# A nanobody against a papain-family peptidase domain

The starting design is a nanobody that rests its three binding loops (CDR1, CDR2 and CDR3) and part of its framework on a peptidase C1A papain C-terminal domain-containing protein. Both the complexes and the binding outcomes described here come from modelling, not from experiment.

Target: MLGRKKNQAPASGKAKTTDTFQLETEEDIQKAIMTDGPVEAGFTVYKSFMSYQSGVYERHWWKVWDTVEGGHAVKIVGWGVENDTEYWIIANSWSTQWGEDGFFRILRGKNECGIESQVFAGHAAVPSEKDVISEA

Starting design: QVQLQESGGGLVQAGGSLRLSCKASGITVSDAQMTWYRQAPGKERELVALILPGGYTVTVDSVKGRFTISRDNVQNTVYLEMNNLKPEDTAVYYCNANRPGSRPGYWGQGTQVTVSS

Backbone model:
Amino acid sequence: MLGRKKNQAPASGKAKTTDTFQLETEEDIQKAIMTDGPVEAGFTVYKSFMSYQSGVYERHWWKVWDTVEGGHAVKIVGWGVENDTEYWIIANSWSTQWGEDGFFRILRGKNECGIESQVFAGHAAVPSEKDVISEA
Amino acid sequence: QVQLQESGGGLVQAGGSLRLSCKASGITVSDAQMTWYRQAPGKERELVALILPGGYTVTVDSVKGRFTISRDNVQNTVYLEMNNLKPEDTAVYYCNANRPGSRPGYWGQGTQVTVSS
């Protein structure tokens, strides 16, 4: 480290300079991406997500058979808006041919599949030990 | 007030190279998420690459190793260096800028890239 020995901590709080911390709002997520780069997020994977090919993912109205497949950790790398539809841009670790060239977009601002509930800034584990994404 | 102007598109043979430019005014490229998208006829607009203020870049797998996003903070310009171009890279390329809390992103008018075989 470049010698960050400074009197930084407030008297009432403890600074956690290397800790992972949770981001609470859409705007906080955006600011963290701008400042520190991609953030780690977990979301609920439904069967319909397994067949995602392109576009902004959201769950189908007929959800009677769209059951939970599990949780999945990903990186939110950015965001956007298209035709008034707000989305997150997410790097997936499954296959380079999956989704939008290994990425997907998901609805932003509505906690779609819980994407905004478990978002953390700081160091995150590699998305999968078998699907290492090393070049950026 | 914010304006993005793409340039550098054109007709090129497969295997060739182009450099696209996105000159910005009314926004500082080093303070925004700057993104290149492309749209081929009859297809949805798709991500190509992005660059964040801290210098982190994302490039989609189909163009990784061939395309490089960069920026010049003095000229307030973002670039997309495209090498080893293929016919499937034929599209209109759009520059986009976003900041936290900004509801509409800002879009350029696009520049056509046509790769002939």
């Amino acid at each position: 480290m470049l010698g960050r020995k400074k009197n930084q901590a407030p008297a009432s709080g403890k600074a956690k300079t290397t800790d992972t911390f949770q981001l609470e709002t859409e705007e906080d997520i955006q600011k963290a991406i701008m400042t520190d780069g991609p953030v780690e997020a977990g979301f609920t994977v439904y069967k319909s997500f397994m067949s995602y090919q392109s576009g902004v993912y959201e769950r189908h109205w007929w959800k009677v058979w769209d059951t939970v497949e599990g949780g999945h950790a990903v990186k939110i790398v950015g965001w956007g808006v298209e035709n008034d539809t707000e989305y997150w841009i997410i790097a997936n670790s499954w296959s380079t041919q999956w989704g939008e060239d290994g990425f997907f977009r998901i609805l932003r601002g509505k906690n779609e599949c819980g994407i905004e509930s478990q978002v953390f800034a700081g160091h995150a584990a590699v998305p999968s030990e078998k699907d290492v994404i090393s070049e950026a | 007030q914010v304006q993005l102007q793409e340039s550098g598109g054109g007709l090129v043979q497969a295997g060739g190279s182009l450099r696209l430019s996105c000159k910005a005014s009314g926004i500082t490229v080093s303070d925004a998420q700057m993104t290149w998208y492309r749209q081929a006829p009859g297809k949805e607009r798709e991500l190509v690459a992005l660059i964040l203020p801290g210098g982190y870049t994302v490039t989609v797998d189909s163009v990784k190793g061939r395309f490089t996003i960069s920026r010049d903070n003095v000229q307030n310009t973002v670039y997309l260096e495209m090498n080893n171009l293929k016919p499937e890279d034929t599209a209109v390329y759009y520059c986009n800028a976003n900041r936290p809390g900004s509801r509409p992103g800002y879009w350029g008018q696009g520049t056509q890239v046509t790769v002939s075989s």

Residues are numbered sequentially along each chain, without an antibody numbering scheme. CDR2 and CDR3 meet the target helix bearing Gln30 and Met34, while all three loops reach the strand from Val77 to Trp79. The framework lies against the target's Tyr87, Ile89, Asp101 and Phe103.

Each mutant is compared with the working design, the best so far. Swapped residues always belong to the binder, and the partners they touch belong to the target.

## 1. CDR3

Pro100 rests against Gln30, Lys31, Met34 and Trp79, the backbone of Gly101 hydrogen-bonds to Gln30, and Arg103 forms a salt bridge with Glu86. What do Pro100→Glu, Gly101→Lys and Arg103→Ser do?

Result: Predicted binding is weaker. Glu100 retains only Lys31, while Lys101 and Ser103 merely graze the target. Losing proline's snug fit between helix and strand probably contributes.

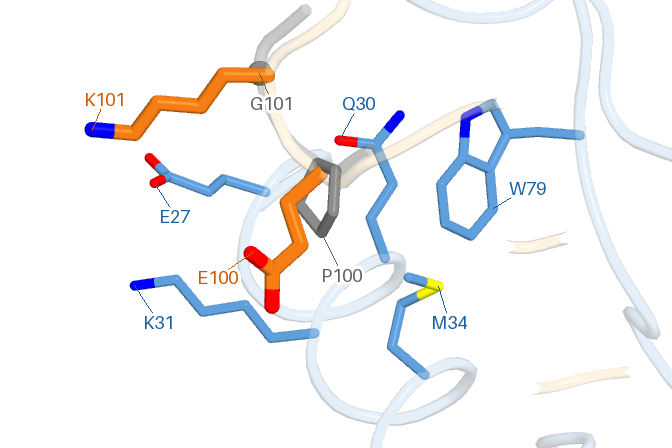
Pro100→Glu and Gly101→Lys near the target's Gln30, Lys31, Met34 and Trp79, with old side chains gray, new ones orange and target residues blue. Dashes in these pictures mark polar contacts in a single prediction; some don't hold up in repeat predictions, and the text doesn't count them.

## 2. CDR1 and CDR2

Asp31 brushes Met34, Pro53 lies against it, and Val58 touches Val77 and Phe103. How does a mutant with Asp31→Glu, Pro53→Ala and Val58→Thr fare?

Result: The modelled interface improves, and this becomes the working design. The new residues keep the same partners. Elsewhere, the binder's Gln33 and Leu52 gain contact with Met34, and its Leu50 with Val77. Removing the proline ring may let CDR2 settle closer, though no swap can be credited alone.

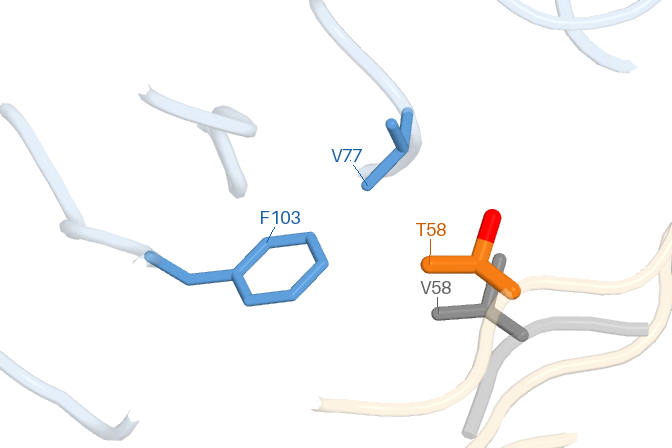
Val58→Thr beside the target's Val77 and Phe103.

## 3. CDR2

Gly54 makes a backbone-to-backbone hydrogen bond with Met34, Gly55 has no lasting partner, and Thr58 sits on Val77 and Phe103. What follows from Gly54→Pro, Gly55→Asp and Thr58→Arg?

Result: The mutant is far less likely to bind, by the model, which finds no reliable placement for it. Proline lacks a backbone NH and restricts the turn, and arginine brings charge to a greasy patch, so either could be responsible.

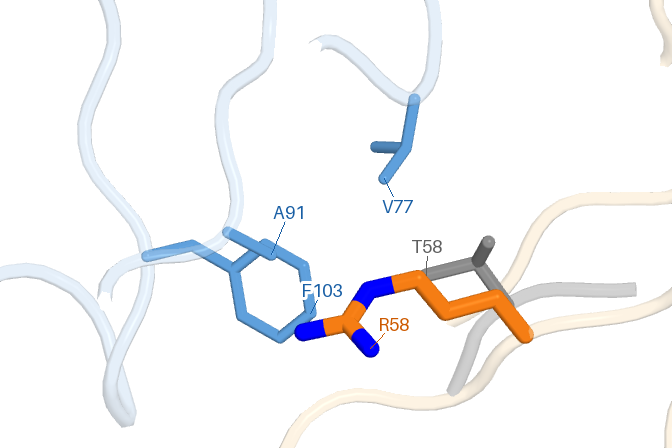
Thr58→Arg near the target's Val77 and Phe103, with the mutant laid onto the working design's pose.

## 4. CDR2 and CDR3

Leu50 contacts Val77, Tyr56 lies over Gly37, and Asn98 leans on Trp79. What is the effect of Leu50→Val, Tyr56→Arg and Asn98→Gly?

Result: Predicted binding is much weaker, with no dependable pose. Shortening two side chains and removing an aromatic ring plausibly takes away too much packing surface.

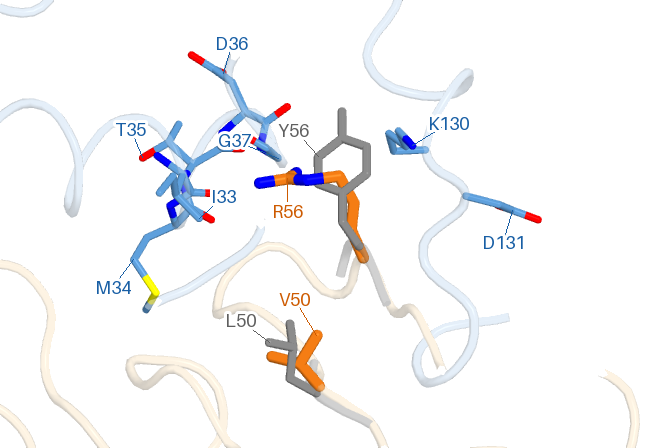
Tyr56→Arg and Leu50→Val near the target's Ile33 through Gly37, with the mutant laid onto the working design's pose.

## 5. CDR2

Tyr56 covers Gly37, while Thr59 has no regular contact. How do Tyr56→Leu and Thr59→Ile change things?

Result: The modelled interface deteriorates sharply, and the binder's position becomes uncertain. A flat ring may lie over glycine's exposed backbone better than branched leucine can, although Ile59 could also disturb the loop.

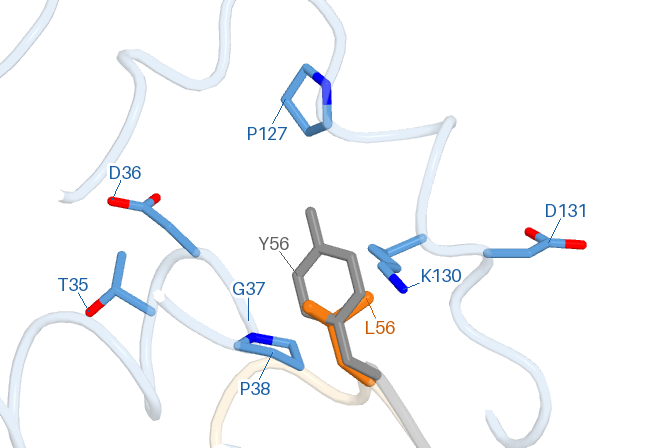
Tyr56→Leu near the target's Gly37 and Pro38, with the mutant laid onto the working design's pose.

## 6. CDR2 and CDR3

Ala53 touches Met34, and Arg99 skims Trp79. What happens with Ala53→Val and Arg99→Ser?

Result: The mutant is predicted to bind more weakly. Val53 keeps Met34 and adds a backbone hydrogen bond to it, and Ser99 still skims Trp79. The cost may lie farther off, as the binder's Arg45 loses its bond to Arg105 and its Arg103 loses contacts with Asp84 and Glu86.

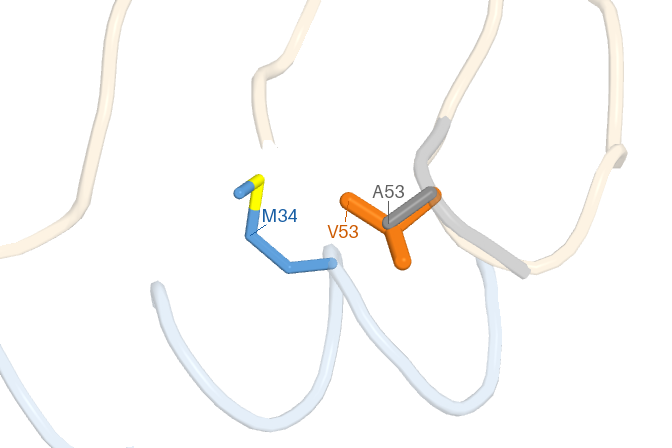
Ala53→Val beside the target's Met34.

## 7. CDR2

Gly54 bonds to the Met34 backbone, Gly55 is free, and Tyr56 rests on Gly37. What comes of Gly54→Trp, Gly55→Trp and Tyr56→Thr?

Result: By the model, binding is far less likely. Neither tryptophan finds a stable partner, Thr56 only brushes Pro38, and the binder's Gln33 and Leu52 lose Met34. The turn probably needs glycine's flexibility, the tyrosine ring, or both.

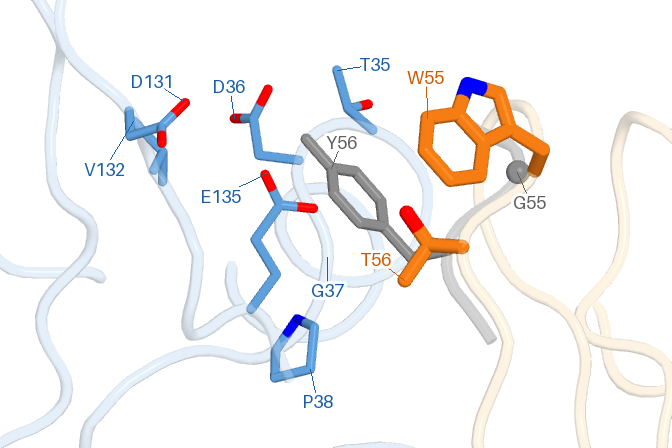
Tyr56→Thr and Gly55→Trp near the target's Thr35 through Pro38.

## 8. CDR2

Leu52 sits against Ile33 and Met34, and Ala53 against Met34. How does the design respond to Leu52→Val and Ala53→Gly?

Result: It is predicted to bind more tightly, and both swaps enter the working design. Val52 keeps both partners, and Gly53 hydrogen-bonds to the Met34 backbone. The binder's Gln33, Arg45 and Arg103 each give up a contact. Smaller residues may seat the turn more comfortably on the helix; the new bond is no full explanation, since Val53 makes it too.

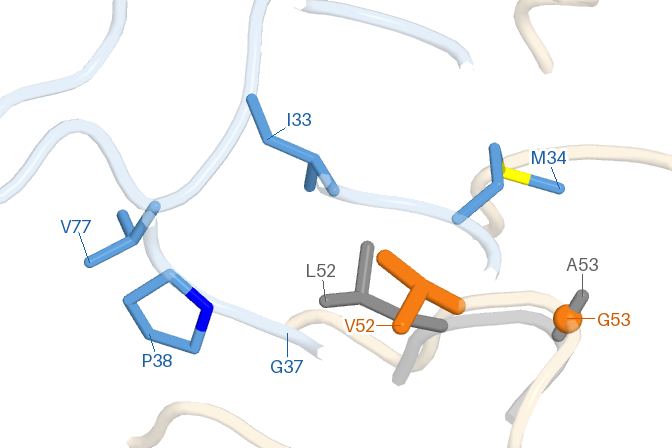
Leu52→Val and Ala53→Gly beside the target's Ile33 and Met34.

## 9. All three loops

Glu31 grazes Met34, Gly54 bonds to its backbone, and Asn98 touches Trp79. What do Glu31→Asp, Gly54→Ile and Asn98→Thr bring?

Result: The modelled interface deteriorates. Asp31 still grazes Met34, Ile54 keeps the bond and reaches Thr35 and Asp36, and Thr98 hydrogen-bonds to Trp79. However, the binder shifts, its Gly53 loses the Met34 bond and its Leu50 leaves Val77. Bulk at position 54 may displace the turn.

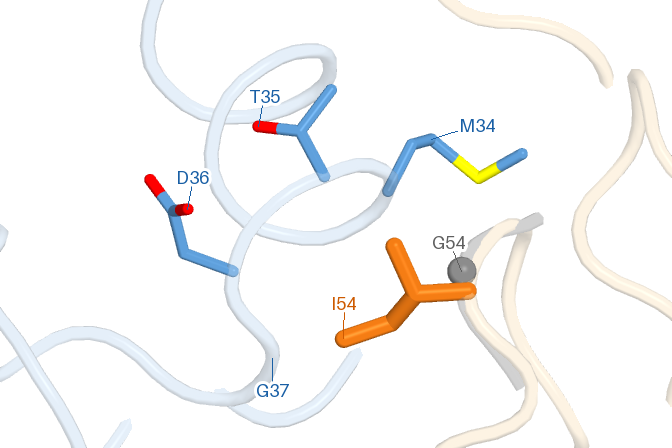
Gly54→Ile near the target's Met34, Thr35 and Asp36.

## 10. CDR2 and CDR3

Val52 contacts Ile33 and Met34, and Asn98 contacts Trp79. Do Val52→Tyr and Asn98→Ile help or hurt?

Result: Predicted binding is far weaker. Tyr52 additionally reaches Gly37 and Val77, bonding to the latter's backbone, and Ile98 extends to Gly80, but the binder's Leu50 loses Val77. The extra contacts may reflect crowding more than good fit.

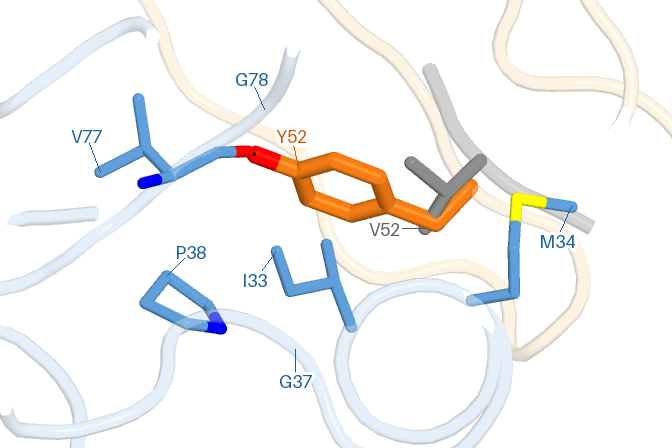
Val52→Tyr among the target's Ile33, Met34, Gly37 and Val77.

## 11. CDR2 and CDR3

Val52 lies on Ile33 and Met34, Gly54 bonds to Met34, and Arg99 skims Trp79. Where do Val52→Ile, Gly54→Tyr and Arg99→Lys lead?

Result: The mutant is less likely to bind, by the model. Ile52 and Lys99 keep the old contacts, and Tyr54 meets Thr35 and Asp36, but positions 53 and 54 lose their backbone bonds. The binder's Tyr56 leaves Gly37, its Thr58 leaves Val77, and its Asp61 nears the like-charged Asp101. Added bulk seems to unseat CDR2.

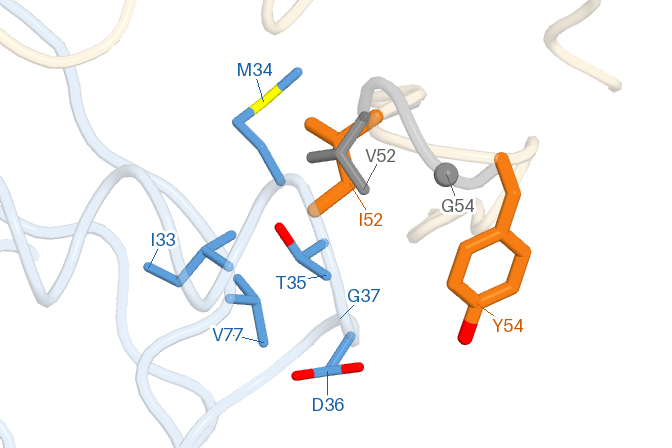
Gly54→Tyr and Val52→Ile near the target's Ile33 through Asp36.

## 12. CDR2 and CDR3

Leu50 touches Val77, Arg99 brushes Trp79, and Pro100 nestles among Gln30, Lys31, Met34 and Trp79. What do Leu50→Met, Arg99→Val and Pro100→His do?

Result: The modelled interface deteriorates greatly, and the pose shifts. Met50 adds Gly78, and Val99 still brushes Trp79. His100 gains a hydrogen bond to Glu27 but loses Met34, as Glu100 does, suggesting that compact proline fits this spot better.

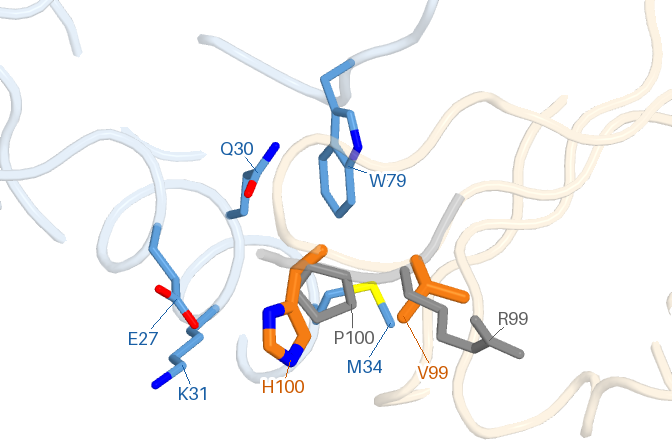
Pro100→His and Arg99→Val near the target's Glu27, Met34 and Trp79.

## 13. CDR2

Val52 meets Ile33 and Met34, while Thr58 meets Val77 and Phe103. How do Val52→Asn and Thr58→Val perform?

Result: Predicted binding weakens. Val58 keeps the same partners. Asn52 stays on Met34 but trades packing against Ile33 for a bond to its backbone, and the binder's Leu50 loses Val77. A polar amide probably suits this hydrophobic patch less well.

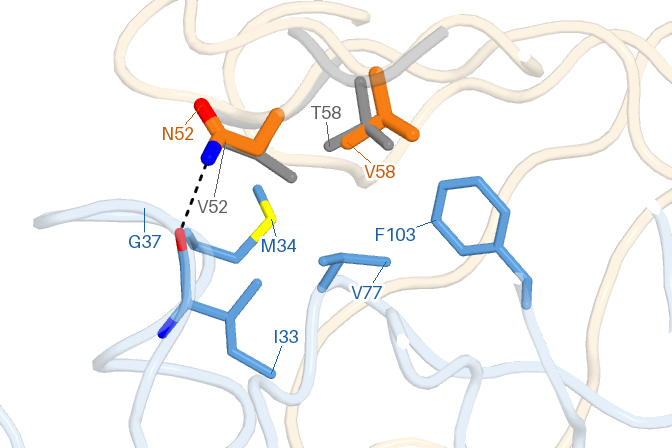
Val52→Asn and Thr58→Val near the target's Ile33, Met34, Val77 and Phe103.

## 14. CDR1 and CDR2

Gln33 lies along Gly78 and Trp79 and hydrogen-bonds to the Trp79 backbone, while Tyr56 covers Gly37 and Pro38. What follows from Gln33→Val and Tyr56→Met?

Result: The mutant is predicted to bind much more weakly and adopts a different pose. Val33 grazes Gly71 through Ala73, and Met56 lands on Thr20 and Phe120. Valine's side chain cannot hydrogen-bond and methionine has no ring, so two anchors may be lost together.

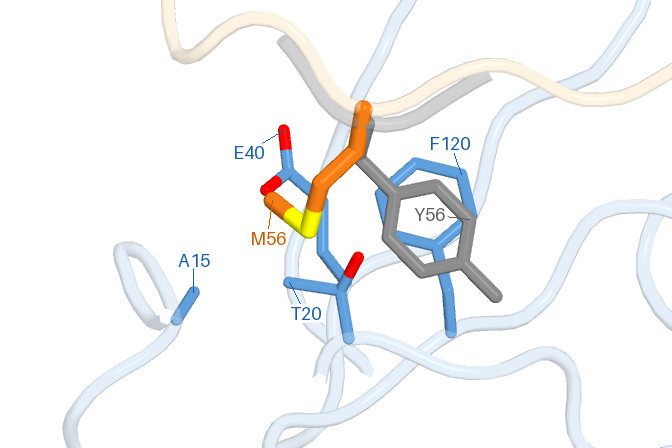
Tyr56→Met near the target's Thr20 and Phe120, with the working design laid onto the mutant's pose.

## 15. CDR2

Leu50 rests on Val77, and Val52 on Ile33 and Met34. What is the effect of Leu50→Met and Val52→Pro?

Result: The model rates binding as less likely. Both residues keep their partners and Met50 adds Gly78, though the binder's Asp61 approaches the like-charged Asp101. These contacts do not clearly explain the decline.

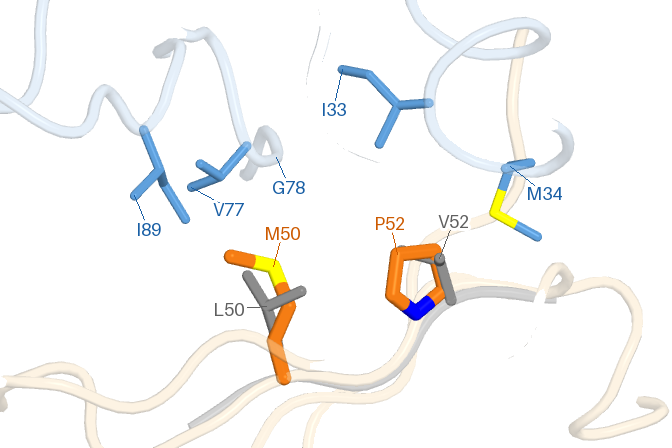
Leu50→Met and Val52→Pro near the target's Ile33, Met34, Val77 and Gly78.

## 16. CDR1 and CDR3

Gln33 bonds to the Trp79 backbone, and Arg103 pairs with Glu86. What happens with Gln33→His and Arg103→Asn?

Result: Predicted binding is much weaker. His33 still lies on Gly78 and Trp79 but bonds to the Val77 backbone instead, and Asn103 finds no partner. The binder's Thr58 loses Val77 and its Pro100 loses Gln30. The relocated hydrogen bond may misalign the loops, and the missing salt bridge could contribute.

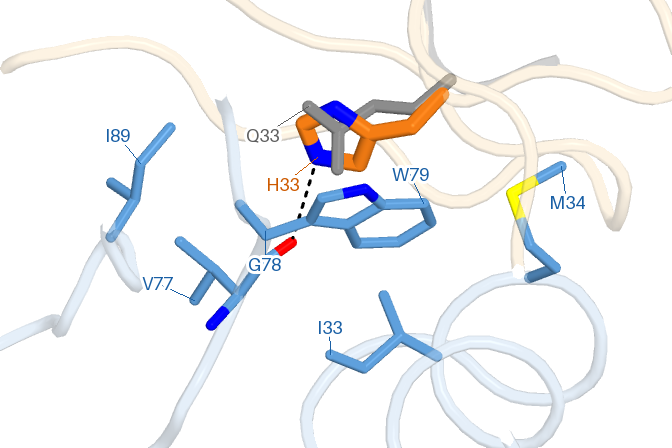
Gln33→His beside the target's Val77, Gly78 and Trp79.

## 17. CDR2 and CDR3

Thr58 touches Val77 and Phe103, and Arg103 bridges to Glu86. How do Thr58→Gln and Arg103→Ser compare?

Result: Predicted binding is essentially unchanged, and the working design stays. Gln58 keeps both partners, Ser103 only grazes Val81, and the binder's Pro100 loses Gln30. The salt bridge thus appears dispensable, unless Gln58 offsets its loss.

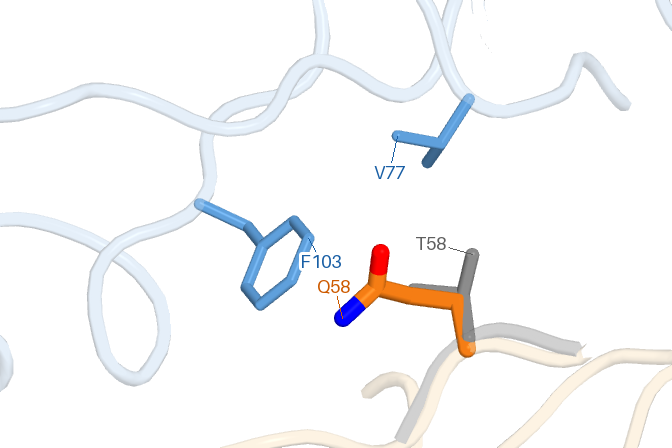
Thr58→Gln beside the target's Val77 and Phe103.

## What this target wants

The best design is mutant 8, carrying Asp31→Glu, Leu52→Val, Pro53→Gly and Val58→Thr relative to the start. Its predicted binding is far stronger than the starting design's, and its interface is modelled with confidence.

Final design: QVQLQESGGGLVQAGGSLRLSCKASGITVSEAQMTWYRQAPGKERELVALIVGGGYTTTVDSVKGRFTISRDNVQNTVYLEMNNLKPEDTAVYYCNANRPGSRPGYWGQGTQVTVSS

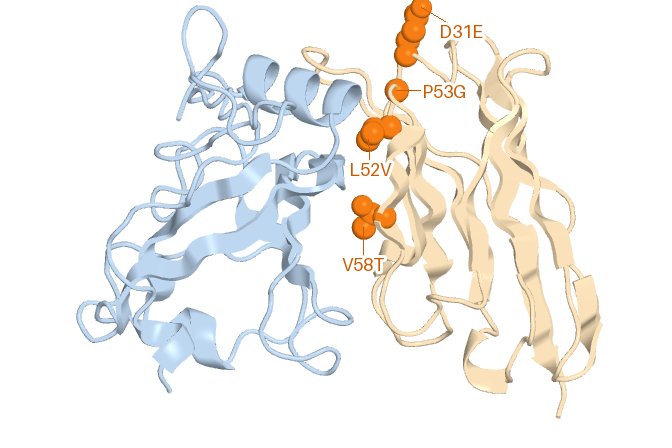
The whole final complex, with the target pale blue, the binder pale orange and side chains that differ from the start as orange spheres.

Because every mutant combines swaps, preferences at single positions are inferences. The predictions favor a compact CDR2 turn against the target helix: the binder's Val52 on Ile33 and Met34, and its Gly53 and Gly54 bonding to the Met34 backbone. They also favor aromatic Tyr56 over the target's Gly37 and Pro38, Leu50 on Val77, and an uncharged residue such as threonine or glutamine at binder position 58.

Around the target's Trp79, the favored binder residues are Gln33 for its hydrogen bond to the backbone, Asn98 for packing, and Pro100 for its fit against the helix. The binder's Arg103 seems more negotiable, and the framework contacts remain untested.

The predictions disfavor bulk at binder positions 52 and 54, replacing Gln33, Tyr56 or Pro100, and adding contacts at the expense of the close fit along the target's Met34 and Val77.